Scientist: The target is a META domain-containing protein from Haloactinopolyspora: MRRLRILAAVASIALIAACGGNDDQTTAVPEDGSGSTSAGEPTGDGTDTSTTPVAGNTWVVQRVKTADASIKAKQDLGAYLQITKDGDVEGNTSCNGFGGSAEVGDGVVTFEPLLATKKACSGKRGDLDTAILGVLQGKVETEISGDTMTMTNTDGATLTFTIGEPPATEM

The starting design is a 76-residue minibinder: SEERRRFVRRMIRRFIRFFRRKYRKGIINKKQFKRAVRIAKFLIRQGEFKQLREELRENYPQFSEKELDELFAPAQ

A model of the two together, with the target as the first chain:
């Protein structure tokens, strides 16, 4: 009878707090680089031009633009979007939380129908709720420039984000 | 708060264990299992246990009301 002495020691207490279910979202690094690479620029000095990935970041909503309105949200309203490398979606419209799944492709994110909580908000929070959830449907053209992400749905409505952290909802 | 985070993690584990049992018994398939886990994680983190019960009832009619009563008991 042979027992291998597996030193699976119980992790320290500090790890419990750090491991609170966020590992999939923060460790994912999407990399579906397009096959189209510039053949080495003659003047390129090796500056890292890698585009910030869609997956693995917190995208804070700055503006929603539709045919009828443009709504700024860059203040402390707390509207955000996160997508893991596995395609899990989590976010908030400043009024409702939402979640679901999406497929991250090259220049496009395809959202499955999202599930949102059912709070009723008036004013700007209600307007953002309706507009944000309206953009995040189906195939959404996605462009990243520096720390800014722009998503445009097939109706031409546009969401603009910057990289940031969600407001203190995780603390 | 730390208490809230601990409760959320405990509840998520409880619900995943329930769904895993249903999957192992063939009551739900792999796609249904993954979806149930995603819905539960989302709504438990939001504290929306009433909505979670409604979503499970609507999308998983194979779960009996008795099983749901037992599953949701700690969330009261």
């Amino acid at each position: 009878m042979r027992r291998l002495r597996i030193l699976a020691a119980v992790a320290s207490i500090a790890l419990i707090a750090a491991c609170g279910g966020n590992d999939d979202q923060t460790t994912a690094v999407p990399e579906d680089g397009s096959g189209s690479t510039s053949a080495g620029e003659p003047t390129g000095d090796g500056t890292d031009t890698s585009t910030t990935p869609v997956a693995g970041n917190t995208w804070v909503v700055q503006r929603v633009k539709t045919a009828d309105a443009s709504i700024k949200a860059k203040q402390d309203l707390g509207a955000y979007l996160q997508i893991t490398k596995d395609g899990d979606v989590e976010g908030n419209t400043s009024c409702n939380g939402f979640g679901g799944s999406a497929e991250v492709g090259d220049g496009v994110v395809t959202f499955e129908p999202l599930l949102a909580t059912k709070k009723a908000c008036s004013g700007k929070r209600g307007d953002l709720d309706t507009a944000i959830l309206g953009v995040l449907q189906g195939k959404v053209e996605t462009e990243i420039s520096g720390d800014t992400m722009t998503m445009t749905n097939t109706d031409g409505a546009t969401l603009t984000f910057t990289i940031g952290e969600p407001p203190a909802t995780e603390m | 708060s730390e208490e809230r985070r601990r409760f959320v993690r405990r509840m998520i584990r409880r619900f995943i264990r329930f769904f895993r049992r249903k999957y192992r018994k063939g009551i739900i398939n792999k796609k249904q299992f993954k979806r149930a886990v995603r819905i539960a994680k989302f709504l438990i983190r939001q504290g929306e246990f009433k909505q979670l019960r409604e979503e499970l009832r609507e999308n998983y009619p194979q779960f009996s009301e008795k099983e749901l009563d037992e599953l949701f008991a700690p969330a009261q």

How does it sit?

Colleague: The structures and outcomes here are all predictions from a structural model, unverified by measurement. The binder's second helix lies across a target strand and the loops beside it. Binder Phe42 covers target Gly97, Phe98, Gly99, Leu115 and Thr117, while binder Ile39, Leu43 and Glu55 gather around that same leucine. Binder Arg38 forms a salt bridge with target Asp88 and rests on Gly100, and binder Gln46 meets target Thr117. From the third helix, binder Gln51 hydrogen-bonds to the backbone of target Ala116 and leans on Lys118.

Scientist: Each step mutates the incumbent, the best binder so far. Might the S1D, R38H, E55N variant be expected to bind more poorly?

Colleague: Yes, poorer binding is expected, so the starting design stays. The variant has no reliable placement. Histidine is shorter than arginine and mostly neutral, so it may forfeit the bridge to target Asp88, though E55N also alters a contact with target Leu115.

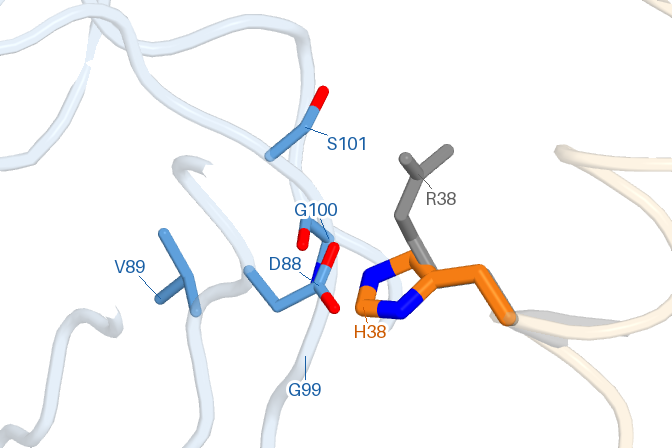
R38H overlaid on the earlier pose, with the old side chain gray, the new one orange and target residues, including Asp88 and Gly100, blue. These views use one predicted model apiece and draw its polar contacts as dashes; the text follows the consensus of the predictions, so the two can differ.

Scientist: What happens to binding when the binder carries E2A, R9Y, E48Q and E55L?

Colleague: It probably deteriorates sharply. Binder Glu2 and Arg9 have no lasting contacts, Glu48 grazes target Thr117, and Glu55 lies against target Leu115. Leucine would seem a natural partner there, and without a dependable pose the loss goes unexplained.

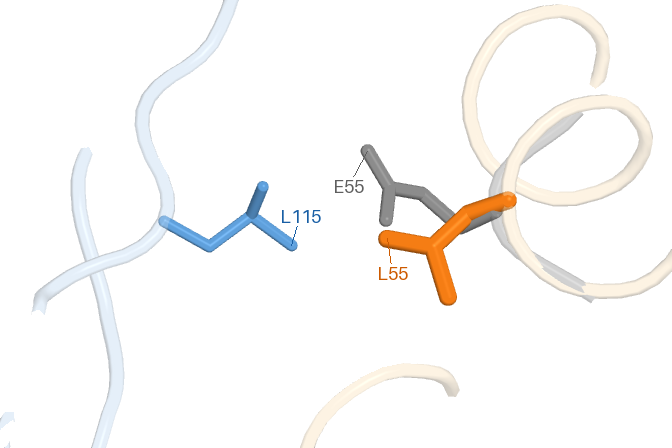
E55L beside target Leu115, overlaid on the earlier pose.

Scientist: If R5I, I39V and Q51D were adopted, would they be worth keeping?

Colleague: No, predicted binding declines steeply, and the placement becomes uncertain. Valine offers target Leu115 less surface than isoleucine does, and aspartate is shorter than glutamine and lacks its amide, which may cost the bond to target Ala116.

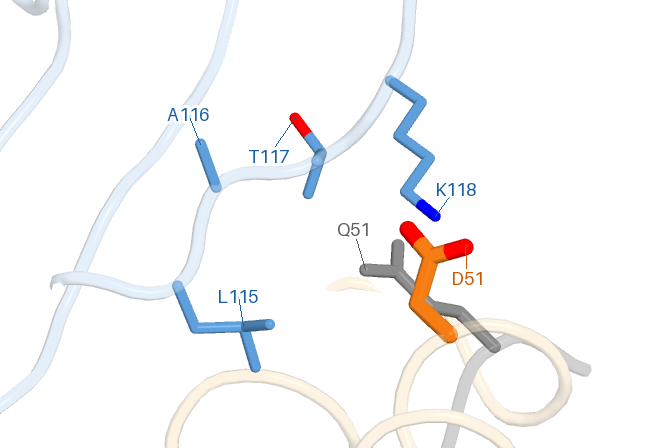
Q51D with target Leu115, Ala116, Thr117 and Lys118.

Scientist: Might K34R, F42L and Q46H be expected to weaken binding?

Colleague: No; this variant should bind far better, and it becomes the incumbent. Where binder Lys34 has no stable partner, Arg34 bridges to target Asp88, and in the shifted pose binder Arg38 also presses against that aspartate. Binder Leu42 keeps target Gly97, Phe98 and Leu115 but releases Gly99 and Thr117, while binder His46 spans Gly97 and Thr117. Glycines leave the strand's backbone exposed, so a smaller leucine and a flat imidazole may fit it better. The three mutations share the credit.

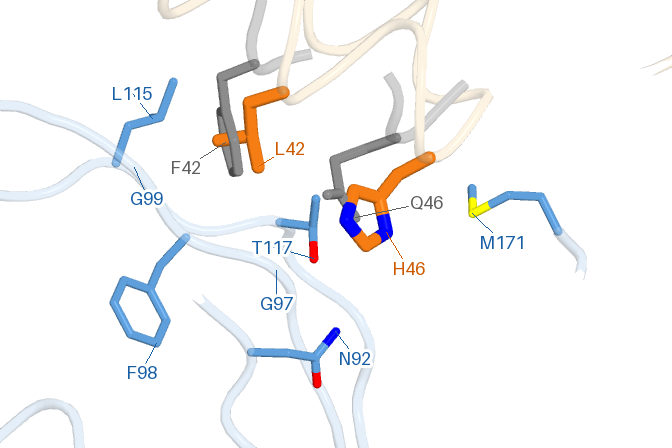
F42L and Q46H with target residues including Gly97, Phe98, Leu115 and Thr117.

Scientist: What happens with I39G, L42V and G47A?

Colleague: Binding probably falls a long way, and no trustworthy pose emerges. Binder Ile39 and Leu42 both touch target Leu115 in the incumbent. Removing one side chain and shortening the other plausibly hollows out that hydrophobic patch, and glycine also tends to destabilize a helix.

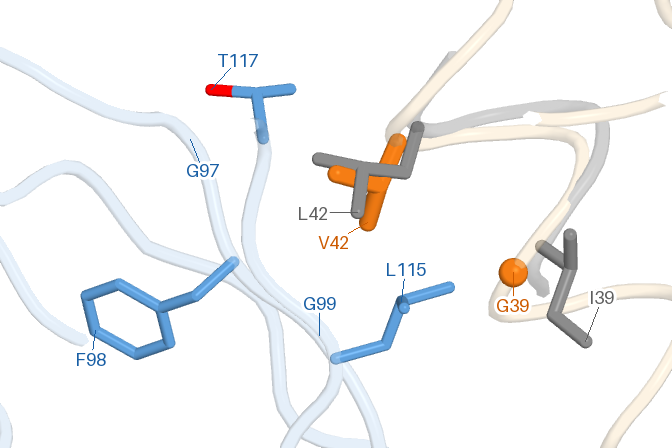
L42V and I39G with target Gly97, Phe98, Gly99, Leu115 and Thr117.

Scientist: Would V8A, I28L and Y60F be worth keeping?

Colleague: Yes, modelled binding improves, and all three carry forward. The pose moves, but none of these positions holds a steady contact with the target before or after, so the contacts don't explain the gain.

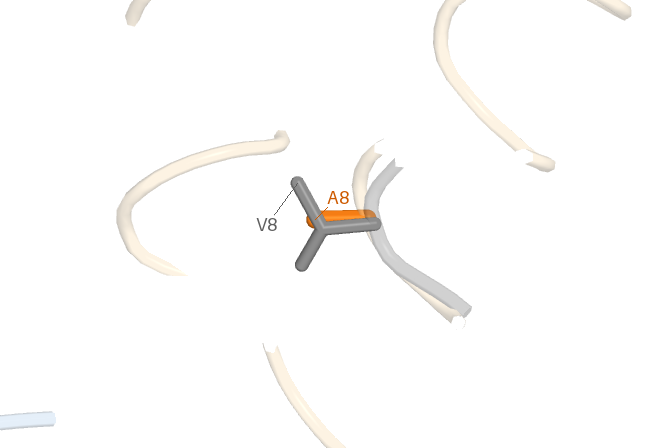
V8A, with the old binder overlaid on the new pose and no target residue near enough to draw.

Scientist: Might the R20Y, V37H, E55Y variant bind more poorly?

Colleague: Yes, much poorer binding is expected. Binder Tyr55 loses the glutamate's contact with target Leu115. In the altered pose, binder Tyr20 only brushes target Ala14 and Ile16, and binder His37 skims target Glu31. These new, glancing touches seem a poor exchange.

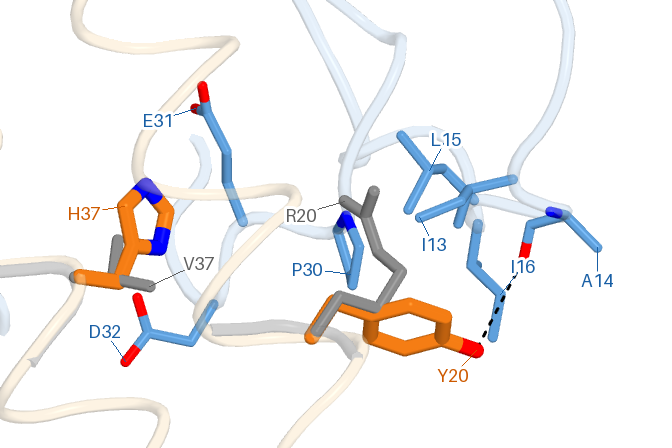
R20Y and V37H near target Ala14, Ile16 and Glu31, with the old binder overlaid on the new pose.

Scientist: What becomes of binding with R20K, R34Q and R38Y?

Colleague: It probably deteriorates greatly. Both salt bridges to target Asp88 disappear. Binder Gln34 finds no partner, and Tyr38 lies on target Gly99 and Gly100 without the arginine's hydrogen bond to the Gly100 backbone. Ring packing apparently cannot replace those polar links.

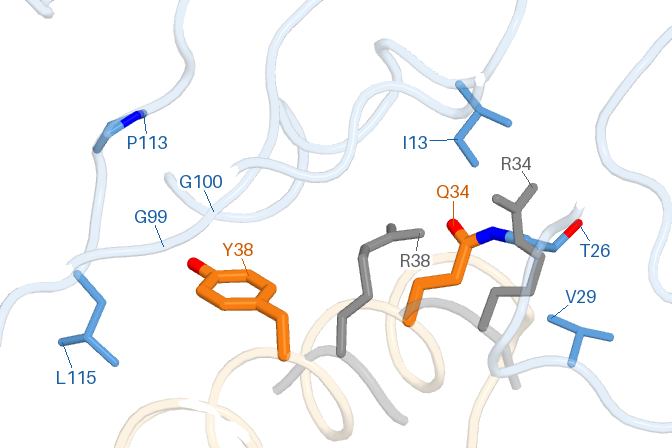
R38Y and R34Q with target residues including Gly99 and Gly100.

Scientist: Would adopting K31A, L43V and E58D pay off?

Colleague: No, computed binding drops heavily. Of these binder positions only 43 contacts the target, and valine there scarcely reaches target Leu115. Its shorter, branched side chain may loosen the patch, although this step doesn't isolate it.

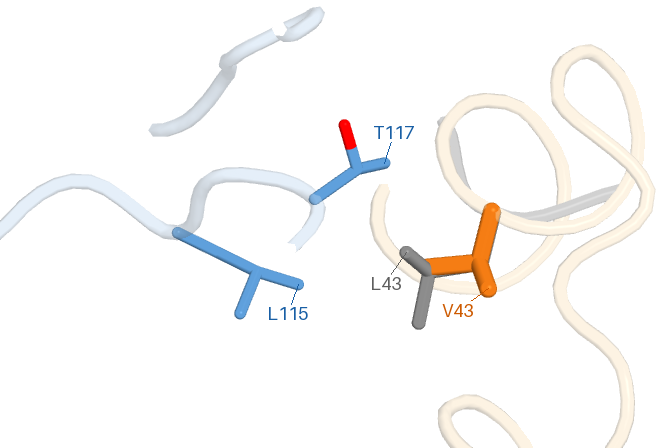
L43V with target Leu115 and Thr117.

Scientist: Should we expect weaker binding from I39T, L42F, H46N and Q51M?

Colleague: Yes, far weaker binding is predicted. Binder Phe42 covers more of the target, but Thr39 nearly loses target Leu115, binder Asn46 loses target Gly97, and binder Met51 trades the bond to target Ala116 for packing. As the binder shifts, its Arg34 bridge and Arg38 backbone bond go too. Broader coverage may matter less than keeping polar partners aligned.

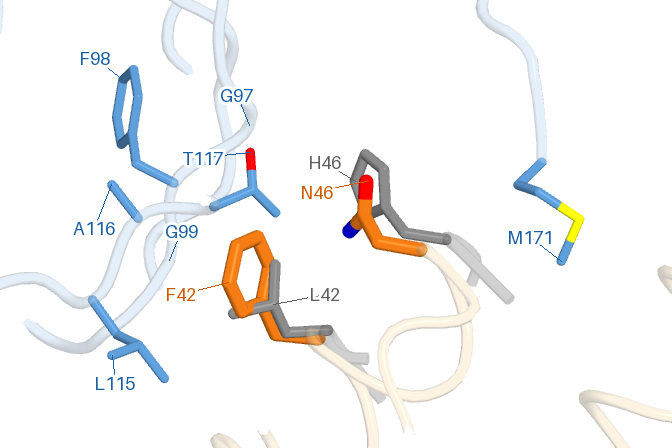
L42F and H46N with target residues including Gly97, Phe98, Leu115 and Thr117.

Scientist: What happens when the binder carries I16E, F33W, E48I and Q51N?

Colleague: Binding probably suffers badly, with no clear placement. In the incumbent, binder Glu48 rests on target Thr117 and binder Gln51 bonds to target Ala116, which asparagine may be too short to reach. The other two mutations could disturb the binder's own fold.

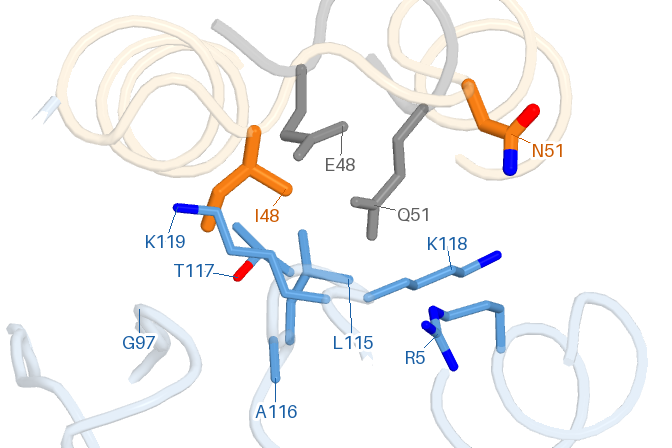
E48I and Q51N near target Ala116, Thr117 and Lys118, overlaid on the earlier pose.

Scientist: Are V37A, I39L and Q51M worth adopting?

Colleague: No, binding is predicted to decline markedly. Binder Leu39 hardly meets target Leu115, suggesting that shape matters as well as hydrophobicity. Binder Met51 touches target Leu115 and Lys118 but loses the Ala116 hydrogen bond. An extra bridge from binder Arg34 to target Asp86 doesn't rescue the variant.

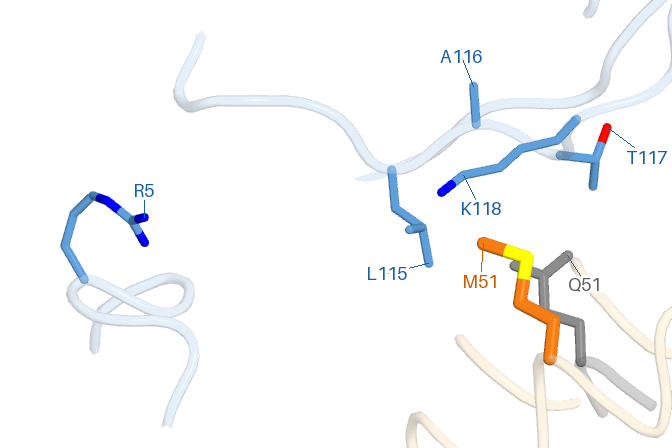
Q51M with target residues including Leu115, Ala116 and Lys118.

Scientist: Might K31V, R34H, L42A and Q51E make a poorer binder?

Colleague: Yes, it should bind much more poorly, and its position is unresolved. Three contacts are at risk together: histidine is a weak salt-bridge partner for target Asp88, alanine covers little of the strand, and glutamate lacks the amide that bonds to target Ala116.

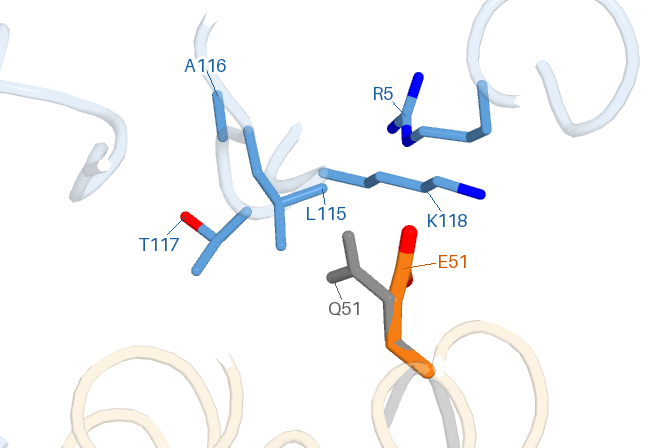
Q51E near target Ala116 and Lys118, overlaid on the earlier pose.

Scientist: How does binding respond to K31E, E54Q and E55D?

Colleague: It probably worsens substantially. The shorter binder Asp55 only grazes target Leu115, and as the pose moves, target Asp88 loses its bridge to binder Arg34 and its packing with binder Arg38. The new negative charge at binder position 31 might distract Arg34, but that is conjecture.

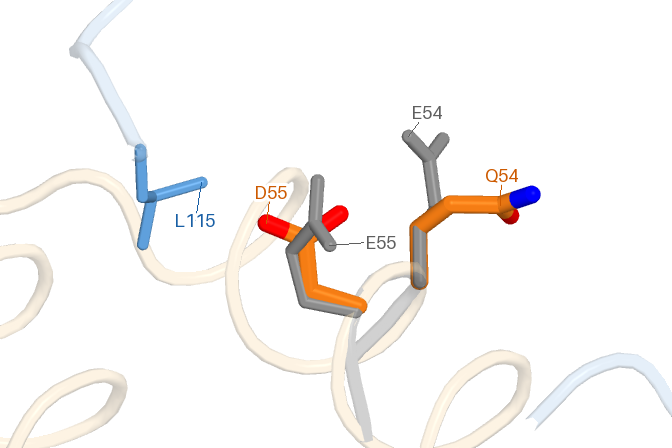
E55D and E54Q with target Leu115, the old binder overlaid on the new pose.

Scientist: If K31N, R35Y and L42V were adopted, would they help?

Colleague: No, expected binding falls sharply, and no pose is convincing. Only Leu42 among these binder residues has steady target contacts in the incumbent. Valine may reach the strand poorly and is less suited to a helix, though both steps containing L42V include other mutations.

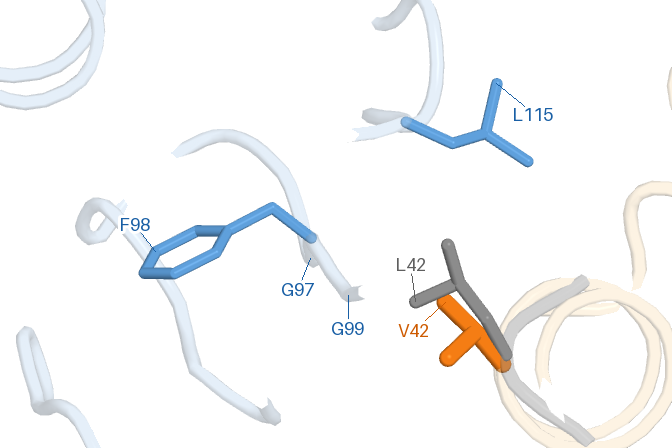
L42V with target Gly97, Phe98, Gly99 and Leu115, overlaid on the earlier pose.

Scientist: Might the E2R, R38N, R57A, F72I variant be expected to bind more poorly?

Colleague: No; it should bind better, and it takes over as incumbent. Binder Asn38 gives up the bridge to target Asp88 but keeps a hydrogen bond to the Gly100 backbone and adds one to Ser101. Binder Arg34 still holds target Asp88 and now bonds to the Asp86 backbone. A short amide may suit this loop once Arg34 satisfies the charge, although the other three mutations, which make no steady contact, could contribute.

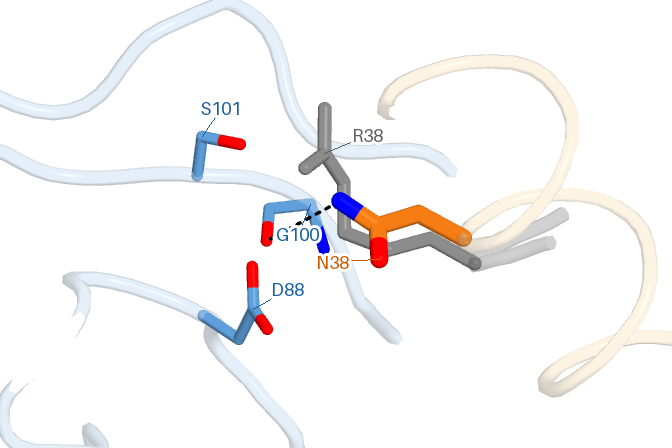
R38N with target Asp88, Gly100 and Ser101.

Scientist: What happens with R34K, N38R, L42F and H46Q?

Colleague: Binding probably deteriorates severely. These restore the starting residues at all four positions. Binder Arg38 regains target Asp88 and binder Phe42 spreads further, but the hydrogen bonds to target Gly100 and Ser101 vanish, binder Lys34 is unpartnered, and Gln46 misses target Gly97. That supports the incumbent's four residues as a set.

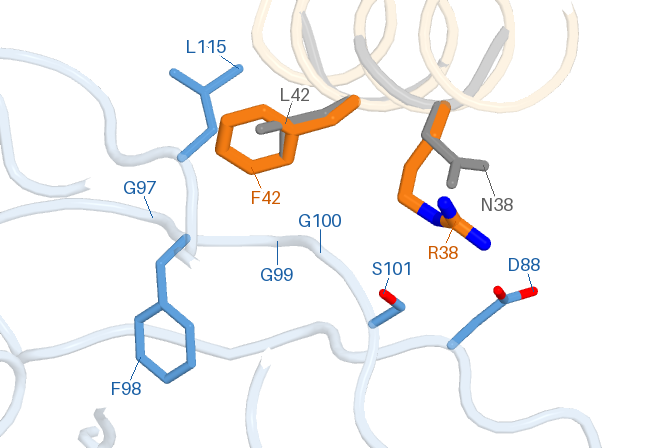
L42F and N38R near target Asp88, Phe98 and Ser101, with the old binder overlaid on the new pose.

Scientist: Would N38R, L42F, H46L and A57Q be worth keeping?

Colleague: No, predicted binding declines greatly. Binder Arg38 bridges to target Asp88 without the asparagine's hydrogen bonds, and binder Arg34, though unchanged, loses both target Asp86 and Asp88. Binder Leu46 just skims target Thr117. Binder Phe42 again touches more, yet its bulk may push the helix out of alignment.

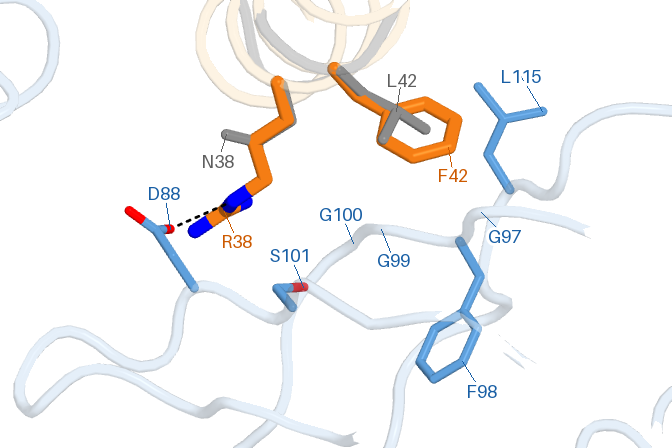
L42F and N38R near target Asp88, Ser101 and Leu115, with the old binder overlaid on the new pose.

Scientist: Which design is best overall?

Colleague: The one carrying E2R, V8A, I28L, K34R, R38N, F42L, Q46H, R57A, Y60F and F72I: SRERRRFARRMIRRFIRFFRRKYRKGILNKKQFRRAVNIAKLLIRHGEFKQLREELAENFPQFSEKELDELIAPAQ

It is predicted to bind far better than the start, with a confidently modelled interface.

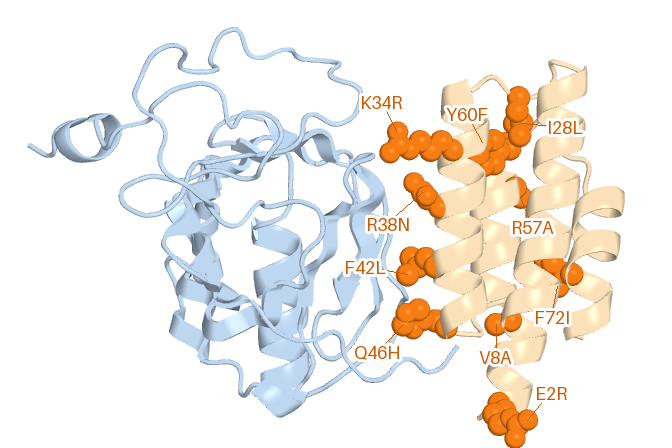
The final complex, with the target pale blue, the binder pale orange and side chains that differ from the start as orange spheres.

Scientist: So what does this target want from a binder?

Colleague: The predictions favor a hydrophobic center of binder Ile39, Leu42 and Leu43 around target Leu115, with binder Glu55 alongside and His46 lying over target Gly97 and Thr117. Around it they favor polar anchors: arginine at binder position 34 for target Asp86 and Asp88, asparagine at 38 for target Gly100 and Ser101, and glutamine at 51 for the target's Ala116 backbone. Binder Arg5 and Arg45 add salt bridges to target Glu170 and Glu90 respectively, and binder Glu48 rests on target Thr117.

They disfavor shortening or reshaping the residues around target Leu115, returning to phenylalanine at binder position 42, and replacing binder Arg34 or Gln51. Since every step combines mutations, each of these preferences is an inference from the whole pattern.